User: An exposed helical proline sits in the middle of a site on a carboxylesterase, and I have a nanobody design aimed at it.

Target sequence: MTTDLPLLDCIEIETAPNPTHAVVWLHGLGADGNDFAPIVPELQSVLPPAVRFVFPNAPVQPVTINGGMAMRSWYDILGQDLVRREDGDGIRASELAVRALLRRENARGIPTGRIVLAGFSQGCAMTLHTGLRLPEKLAGMIALSGYLPLADTATAERQPANQDTPIFMAHGLYDPVVQLARAEASRQTLQSLGYDVRWHTYPMPHSVCAPEVNDIAQFLASVLR

Starting nanobody: QVQLVESGGGLVQPGGSLRLSCVASGFTFSSGEFFVVGWFRQAPGKEREGLSRIYGRHSGFTSYSDSVKGRFTISRDNAKNTVYLQMNSLKPEDTAVYYCARRRLFRGPAGGWDYWGQGTQVTVSS

A model of the two together, with the target as the first chain:
Amino acid sequence: MTTDLPLLDCIEIETAPNPTHAVVWLHGLGADGNDFAPIVPELQSVLPPAVRFVFPNAPVQPVTINGGMAMRSWYDILGQDLVRREDGDGIRASELAVRALLRRENARGIPTGRIVLAGFSQGCAMTLHTGLRLPEKLAGMIALSGYLPLADTATAERQPANQDTPIFMAHGLYDPVVQLARAEASRQTLQSLGYDVRWHTYPMPHSVCAPEVNDIAQFLASVLR
Amino acid sequence: QVQLVESGGGLVQPGGSLRLSCVASGFTFSSGEFFVVGWFRQAPGKEREGLSRIYGRHSGFTSYSDSVKGRFTISRDNAKNTVYLQMNSLKPEDTAVYYCARRRLFRGPAGGWDYWGQGTQVTVSS
């Protein structure tokens, strides 16, 4: 008996019928797919006419640093030192779930080269982790207010397909949740591996601001066709 | 200082209509920051229920709970810095204190509903 992996529940917004392009957007810890859905009207005027935005809901699961409180998360936060202890099994499980969503877009008529993978915070980490290891070329990656997880494995595990894929990478200067230094270290690792990182900072905390959304819109216009 | 002030509540017959207002001060809906204003209600002995939301700079981007979809309409007047909830086909089960609240968008869990109004009573009875 053949069993398909269960797909994550998603909020989907199509800007017109018969989408030709897709954006898969991963939320941060404790949020859900509704968190970034409101970005669609800010972006769509500069995009191709028919884009499917896919906002998956991460599984509800206990989060160790929050006393085991159950919330939507892509992976566990095992301690206050995010660098020392990473939930590798959780990250890899979520990678499989994200790849299944990309395959569904392919099955729905959208080739990987017309898909942007985007994420905020934990979703940023999942975007970078998955995008570097994906054997098919994405149109682009959007990496907001997060970091490169499992960085010590990236050289051995990365795939050449996304070597030239543009990466929009952005961060708040005084972000208290993911400190700028963590994002800068991630940028340096990506650049040392030759990735096309388009780096942006804004005077904000752990957030997405209006100038950032304008820059994201221009990035999307450039990589979607 | 951010404030939200509800008004427009009162007594109405079943099948009737009311329009609630939520006047905002200390921020503007047309600014460069992204906000959502939501309408909530709380009946005696029940948990607070989310009803509708209107997002940021685009008055056409709205959402509704299943309990009010088709009967209630959220809207915004940027010149008056005011969000409205038009409530039609009111039922006795709509009796509650109605609140508006603000949330900053794109902040993850830390961006929860950070400001609440005092509430306005709506009573639906004959």

How do they meet?

Model: That proline is the target's P38, surrounded by the binder's Y55 and F61 from CDR2 and L105 and F106 from CDR3. Nearby, binder R57 forms a salt bridge with target E42. Numbering runs sequentially along each chain, without an antibody scheme. All structures and binding effects here are computed, so experiments might tell a different story.

User: Taking the starting design as the reference, what does the mutation F61I do?

Model: F61I ranks lower. The phenylalanine spreads across target I13, A37, P38 and P41, whereas isoleucine reaches only P41. Both are hydrophobic, so the ring's breadth is probably what suits this patch.

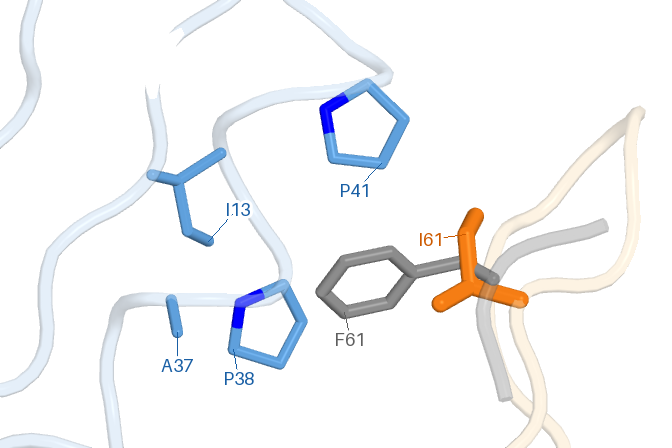
F61I is shown with the old side chain in gray, the new one in orange, and target I13, A37, P38 and P41 in blue. Here and below, any dashes link polar atoms that lie close in one sampled model; the discussion ignores those that don't recur across predictions.

User: What about F106L?

Model: F106L is strongly disfavored by the calculation. F106 nestles among target F36, P38, I39 and V208, and with leucine the binder cannot be placed reliably. A smaller side chain may underfill this hydrophobic pocket.

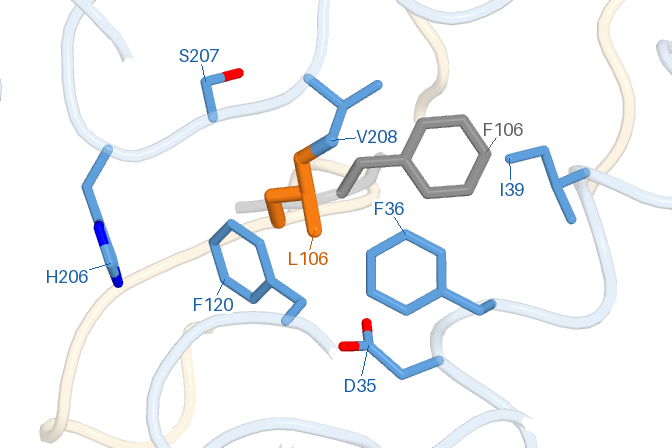
F106L is shown with nearby target residues, including F36, I39 and V208.

User: And G32I, in CDR1?

Model: G32I is predicted to weaken binding. Glycine only grazes target A210, while the isoleucine variant makes a hydrogen bond with it, backbone to backbone. That apparent gain does not explain the result.

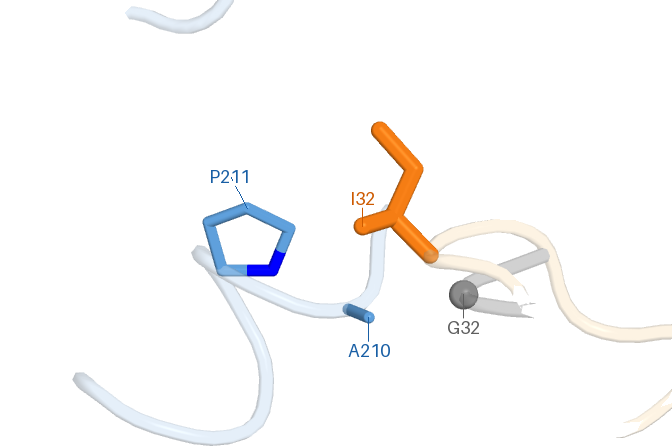
G32I is shown beside target A210 and P211.

User: How does P109A fare?

Model: P109A is predicted to be beneficial and becomes the reference. Like proline, alanine at this CDR3 position rests against target G30, but it adds a main-chain hydrogen bond to the backbone of target L29. Alanine has the amide hydrogen that proline lacks and allows more backbone freedom, either of which could help. Binder Y55 also gains contact with target P41 and E42, including a hydrogen bond to the latter, so the benefit may extend beyond this loop.

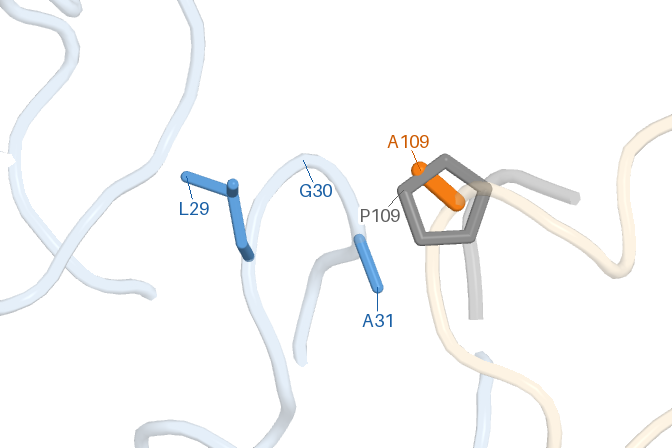
P109A is shown with target L29, G30 and A31.

User: What happens when R53T is added?

Model: R53T ranks higher, and the reference now carries both P109A and R53T. The CDR2 arginine lies against target N34, while threonine has no lasting contact with the target. The contacts alone do not explain the gain, though removing a bulky, charged side chain might let neighboring loops settle more easily.

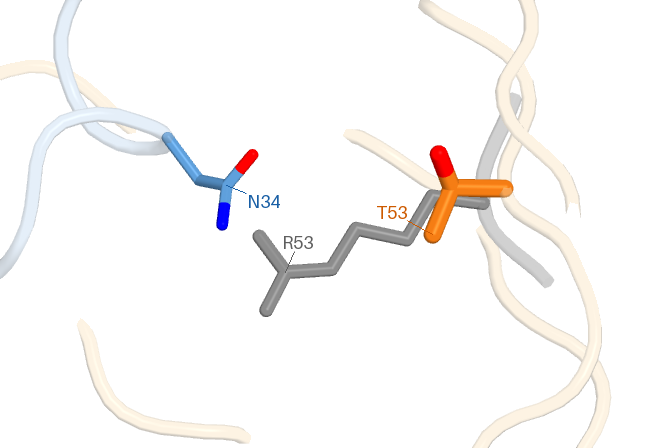
R53T is shown near target N34.

User: What does F106R do on that background?

Model: With F106R the design is far less likely to bind, by the model. In the reference, F106 contacts target D35, F36, I39 and V208, and its backbone hydrogen-bonds to D35 and V208. Arginine yields no dependable bound arrangement, plausibly because a charge is costly to bury here. Together with the leucine result, this suggests a need for both bulk and nonpolar character.

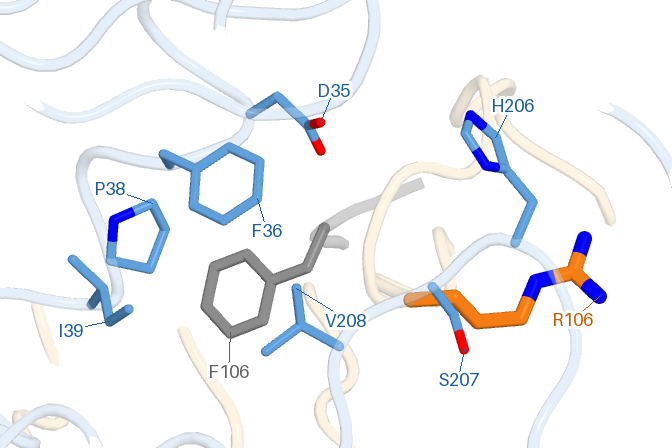
F106R is laid onto the earlier design's pose, among target residues including D35, F36, I39 and V208.

User: And R103G?

Model: R103G is disfavored by the calculation. This CDR3 arginine just brushes target N34 and D35, and glycine keeps no stable contact. Elsewhere, binder H58 gains a hydrogen bond to target E42, while binder Y55 loses touch with target P41. Glycine may loosen the loop, though that is an inference.

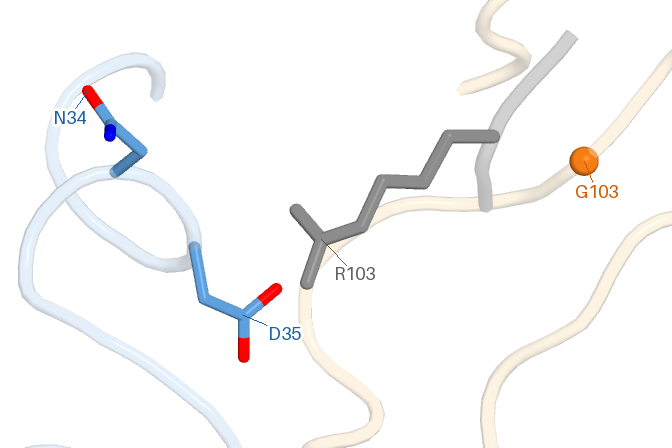
R103G is shown with target N34 and D35.

User: How about F34Y in the binder's CDR1?

Model: F34Y is predicted to be deleterious. Either ring lies against target E42, C209, A210 and V213, so the contacts offer no explanation. Perhaps the added hydroxyl is poorly accommodated on this largely nonpolar surface.

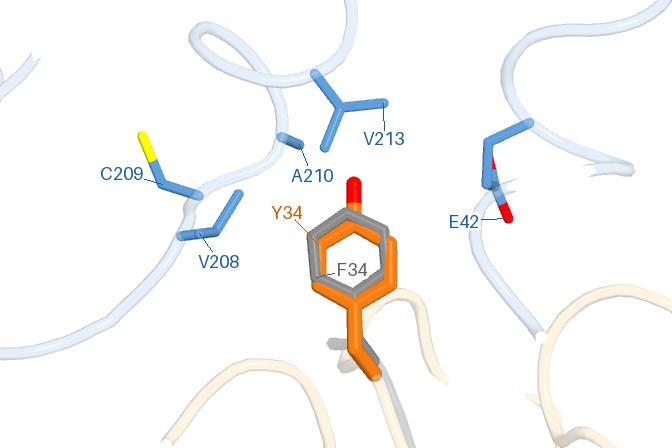
F34Y is shown with target E42, V208, C209, A210 and V213.

User: What comes of L105I?

Model: L105I is predicted to be neutral, so the reference keeps leucine. Isoleucine still touches target P38 but gives up D35, and binder F34 loses contact with target E42. Those particular contacts seem to matter little here.

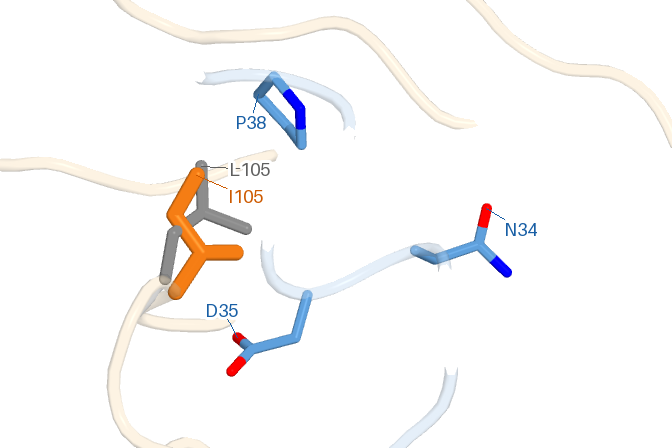
L105I is shown beside target N34, D35 and P38.

User: Suppose this step repeats F61I, now alongside P109A and R53T?

Model: Here F61I ranks far lower. Again, coverage of target I13, A37, P38 and P41 shrinks to P41 alone. Binder H58 picks up a hydrogen bond to target E42, which apparently cannot compensate. The predictions prefer the ring in both backgrounds.

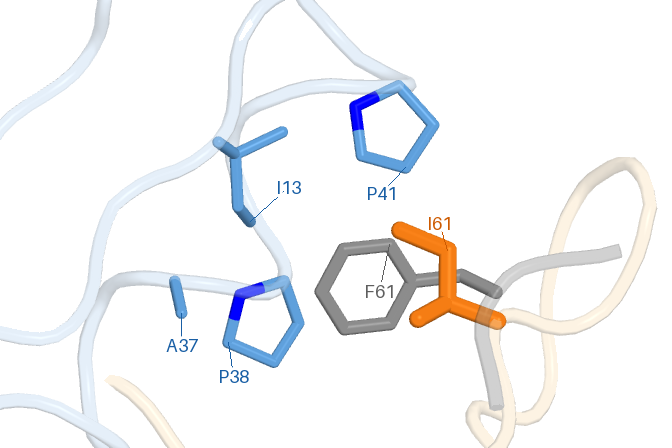
F61I is shown in this background with target I13, A37, P38 and P41.

User: What about S31G?

Model: S31G ranks about the same and is not carried forward. Neither serine nor glycine at this CDR1 position engages the target consistently, which fits the lack of effect.

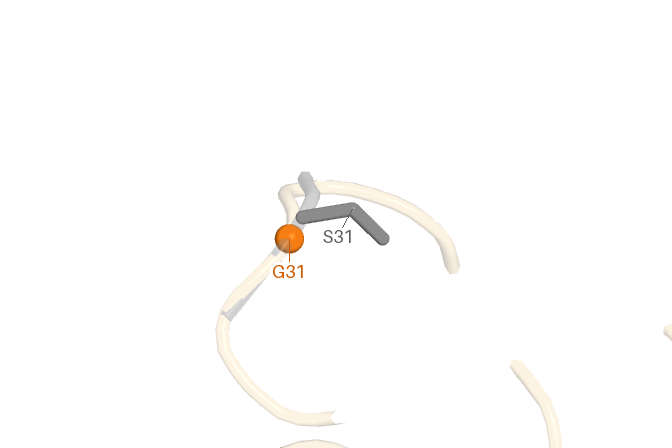
S31G is shown with no target residue close enough to draw.

User: And R107Y, in CDR3?

Model: R107Y is predicted to weaken binding greatly. Arginine leans on target S207 while its backbone hydrogen-bonds to target D35. Tyrosine keeps S207 and adds target P205, but loses that bond. Binder G108 also trades its backbone bond to target D35 for one to H206, and binder A109 loses its bond to target L29. The likely cost is disruption of the loop's hydrogen-bond network, which shows how one side chain can affect its neighbors' backbone contacts.

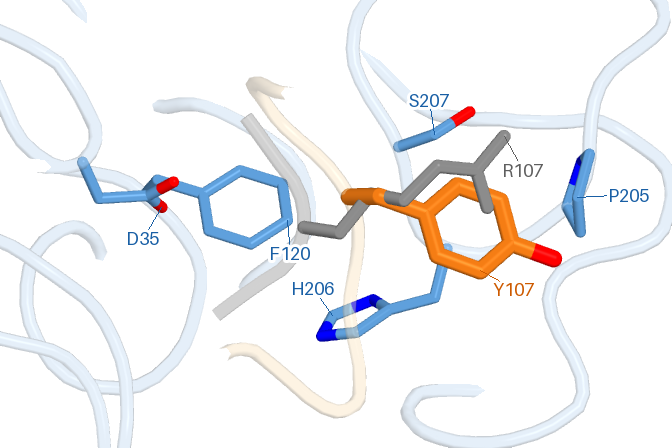
R107Y is shown with target D35, F120, P205, H206 and S207.

User: What does Y55M do?

Model: The calculation strongly disfavors Y55M. Tyrosine lies across target P38, P41 and E42 and hydrogen-bonds to E42. Methionine retains contact with P38 and E42 but loses the bond, and neither it nor binder H58 now touches target P41. Tyrosine probably suits this helix by offering both a flat face to the prolines and a hydroxyl to the carboxylate.

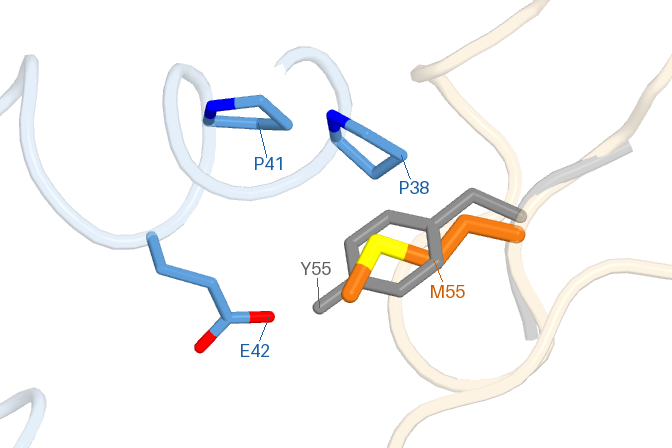
Y55M is shown against target P38, P41 and E42.

User: How does H58F compare?

Model: H58F makes the design much less likely to bind, by the model. The CDR2 histidine rests on target P41, and with phenylalanine the position of the binder becomes uncertain. Histidine hydrogen-bonds to target E42 in some designs, so its polarity or smaller size may matter, but the reference lacks that bond and the cause remains unclear.

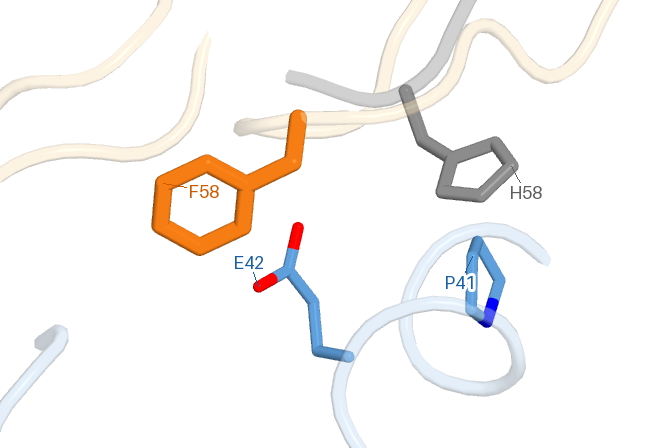
H58F is shown near target P41 and E42.

User: And V37M?

Model: V37M ranks lower, leaving the reference unchanged. Neither residue makes persistent contact with the target, so the interface gives no direct reason. The longer methionine might disturb the nanobody's own packing.

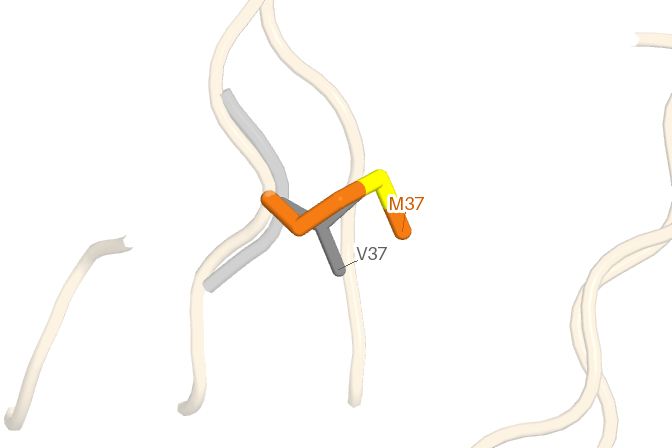
V37M is shown with no target residue within drawing distance.

User: Which design comes out best overall?

Model: The one carrying R53T and P109A. It ranks far higher than the start, and its interface is predicted with confidence.

Final nanobody: QVQLVESGGGLVQPGGSLRLSCVASGFTFSSGEFFVVGWFRQAPGKEREGLSTIYGRHSGFTSYSDSVKGRFTISRDNAKNTVYLQMNSLKPEDTAVYYCARRRLFRGAAGGWDYWGQGTQVTVSS

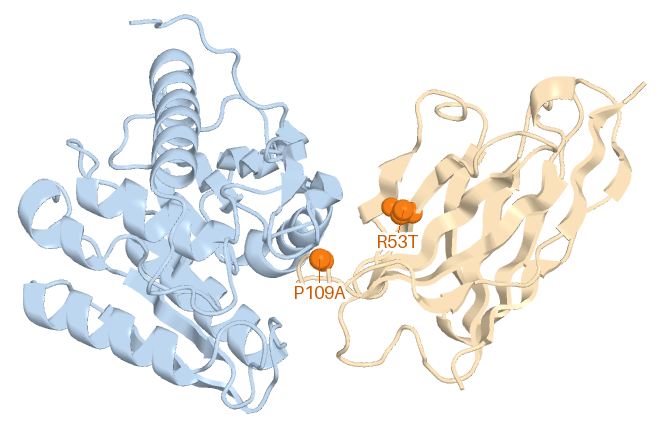
The whole final complex is shown with the target in pale blue, the binder in pale orange, and the side chains changed by R53T and P109A as orange spheres.

User: What does this target want from a binder?

Model: The predictions favor aromatic rings on its nonpolar patches: binder F106 among target F36, I39 and V208, binder F61 across target I13, A37, P38 and P41, and binder F34 against target C209, A210 and V213. Around target P41 and E42, they favor rings with polar groups, binder Y55 and H58. The salt bridge from binder R57 persists, though no mutation tests it.

In CDR3, they favor a backbone that hydrogen-bonds to target D35, V208 and L29, with arginine retained at binder position 107 and alanine replacing proline at 109. Elsewhere on the binder, threonine is preferred to arginine at 53, while 105 tolerates isoleucine and 31 tolerates glycine.

The predictions argue most strongly against replacing the binder's rings at 55, 61 and 106 with nonaromatic side chains, or placing phenylalanine at 58 or tyrosine at 107. They also disfavor a hydroxyl on the ring at 34, larger side chains at 32 and 37, and glycine at 103.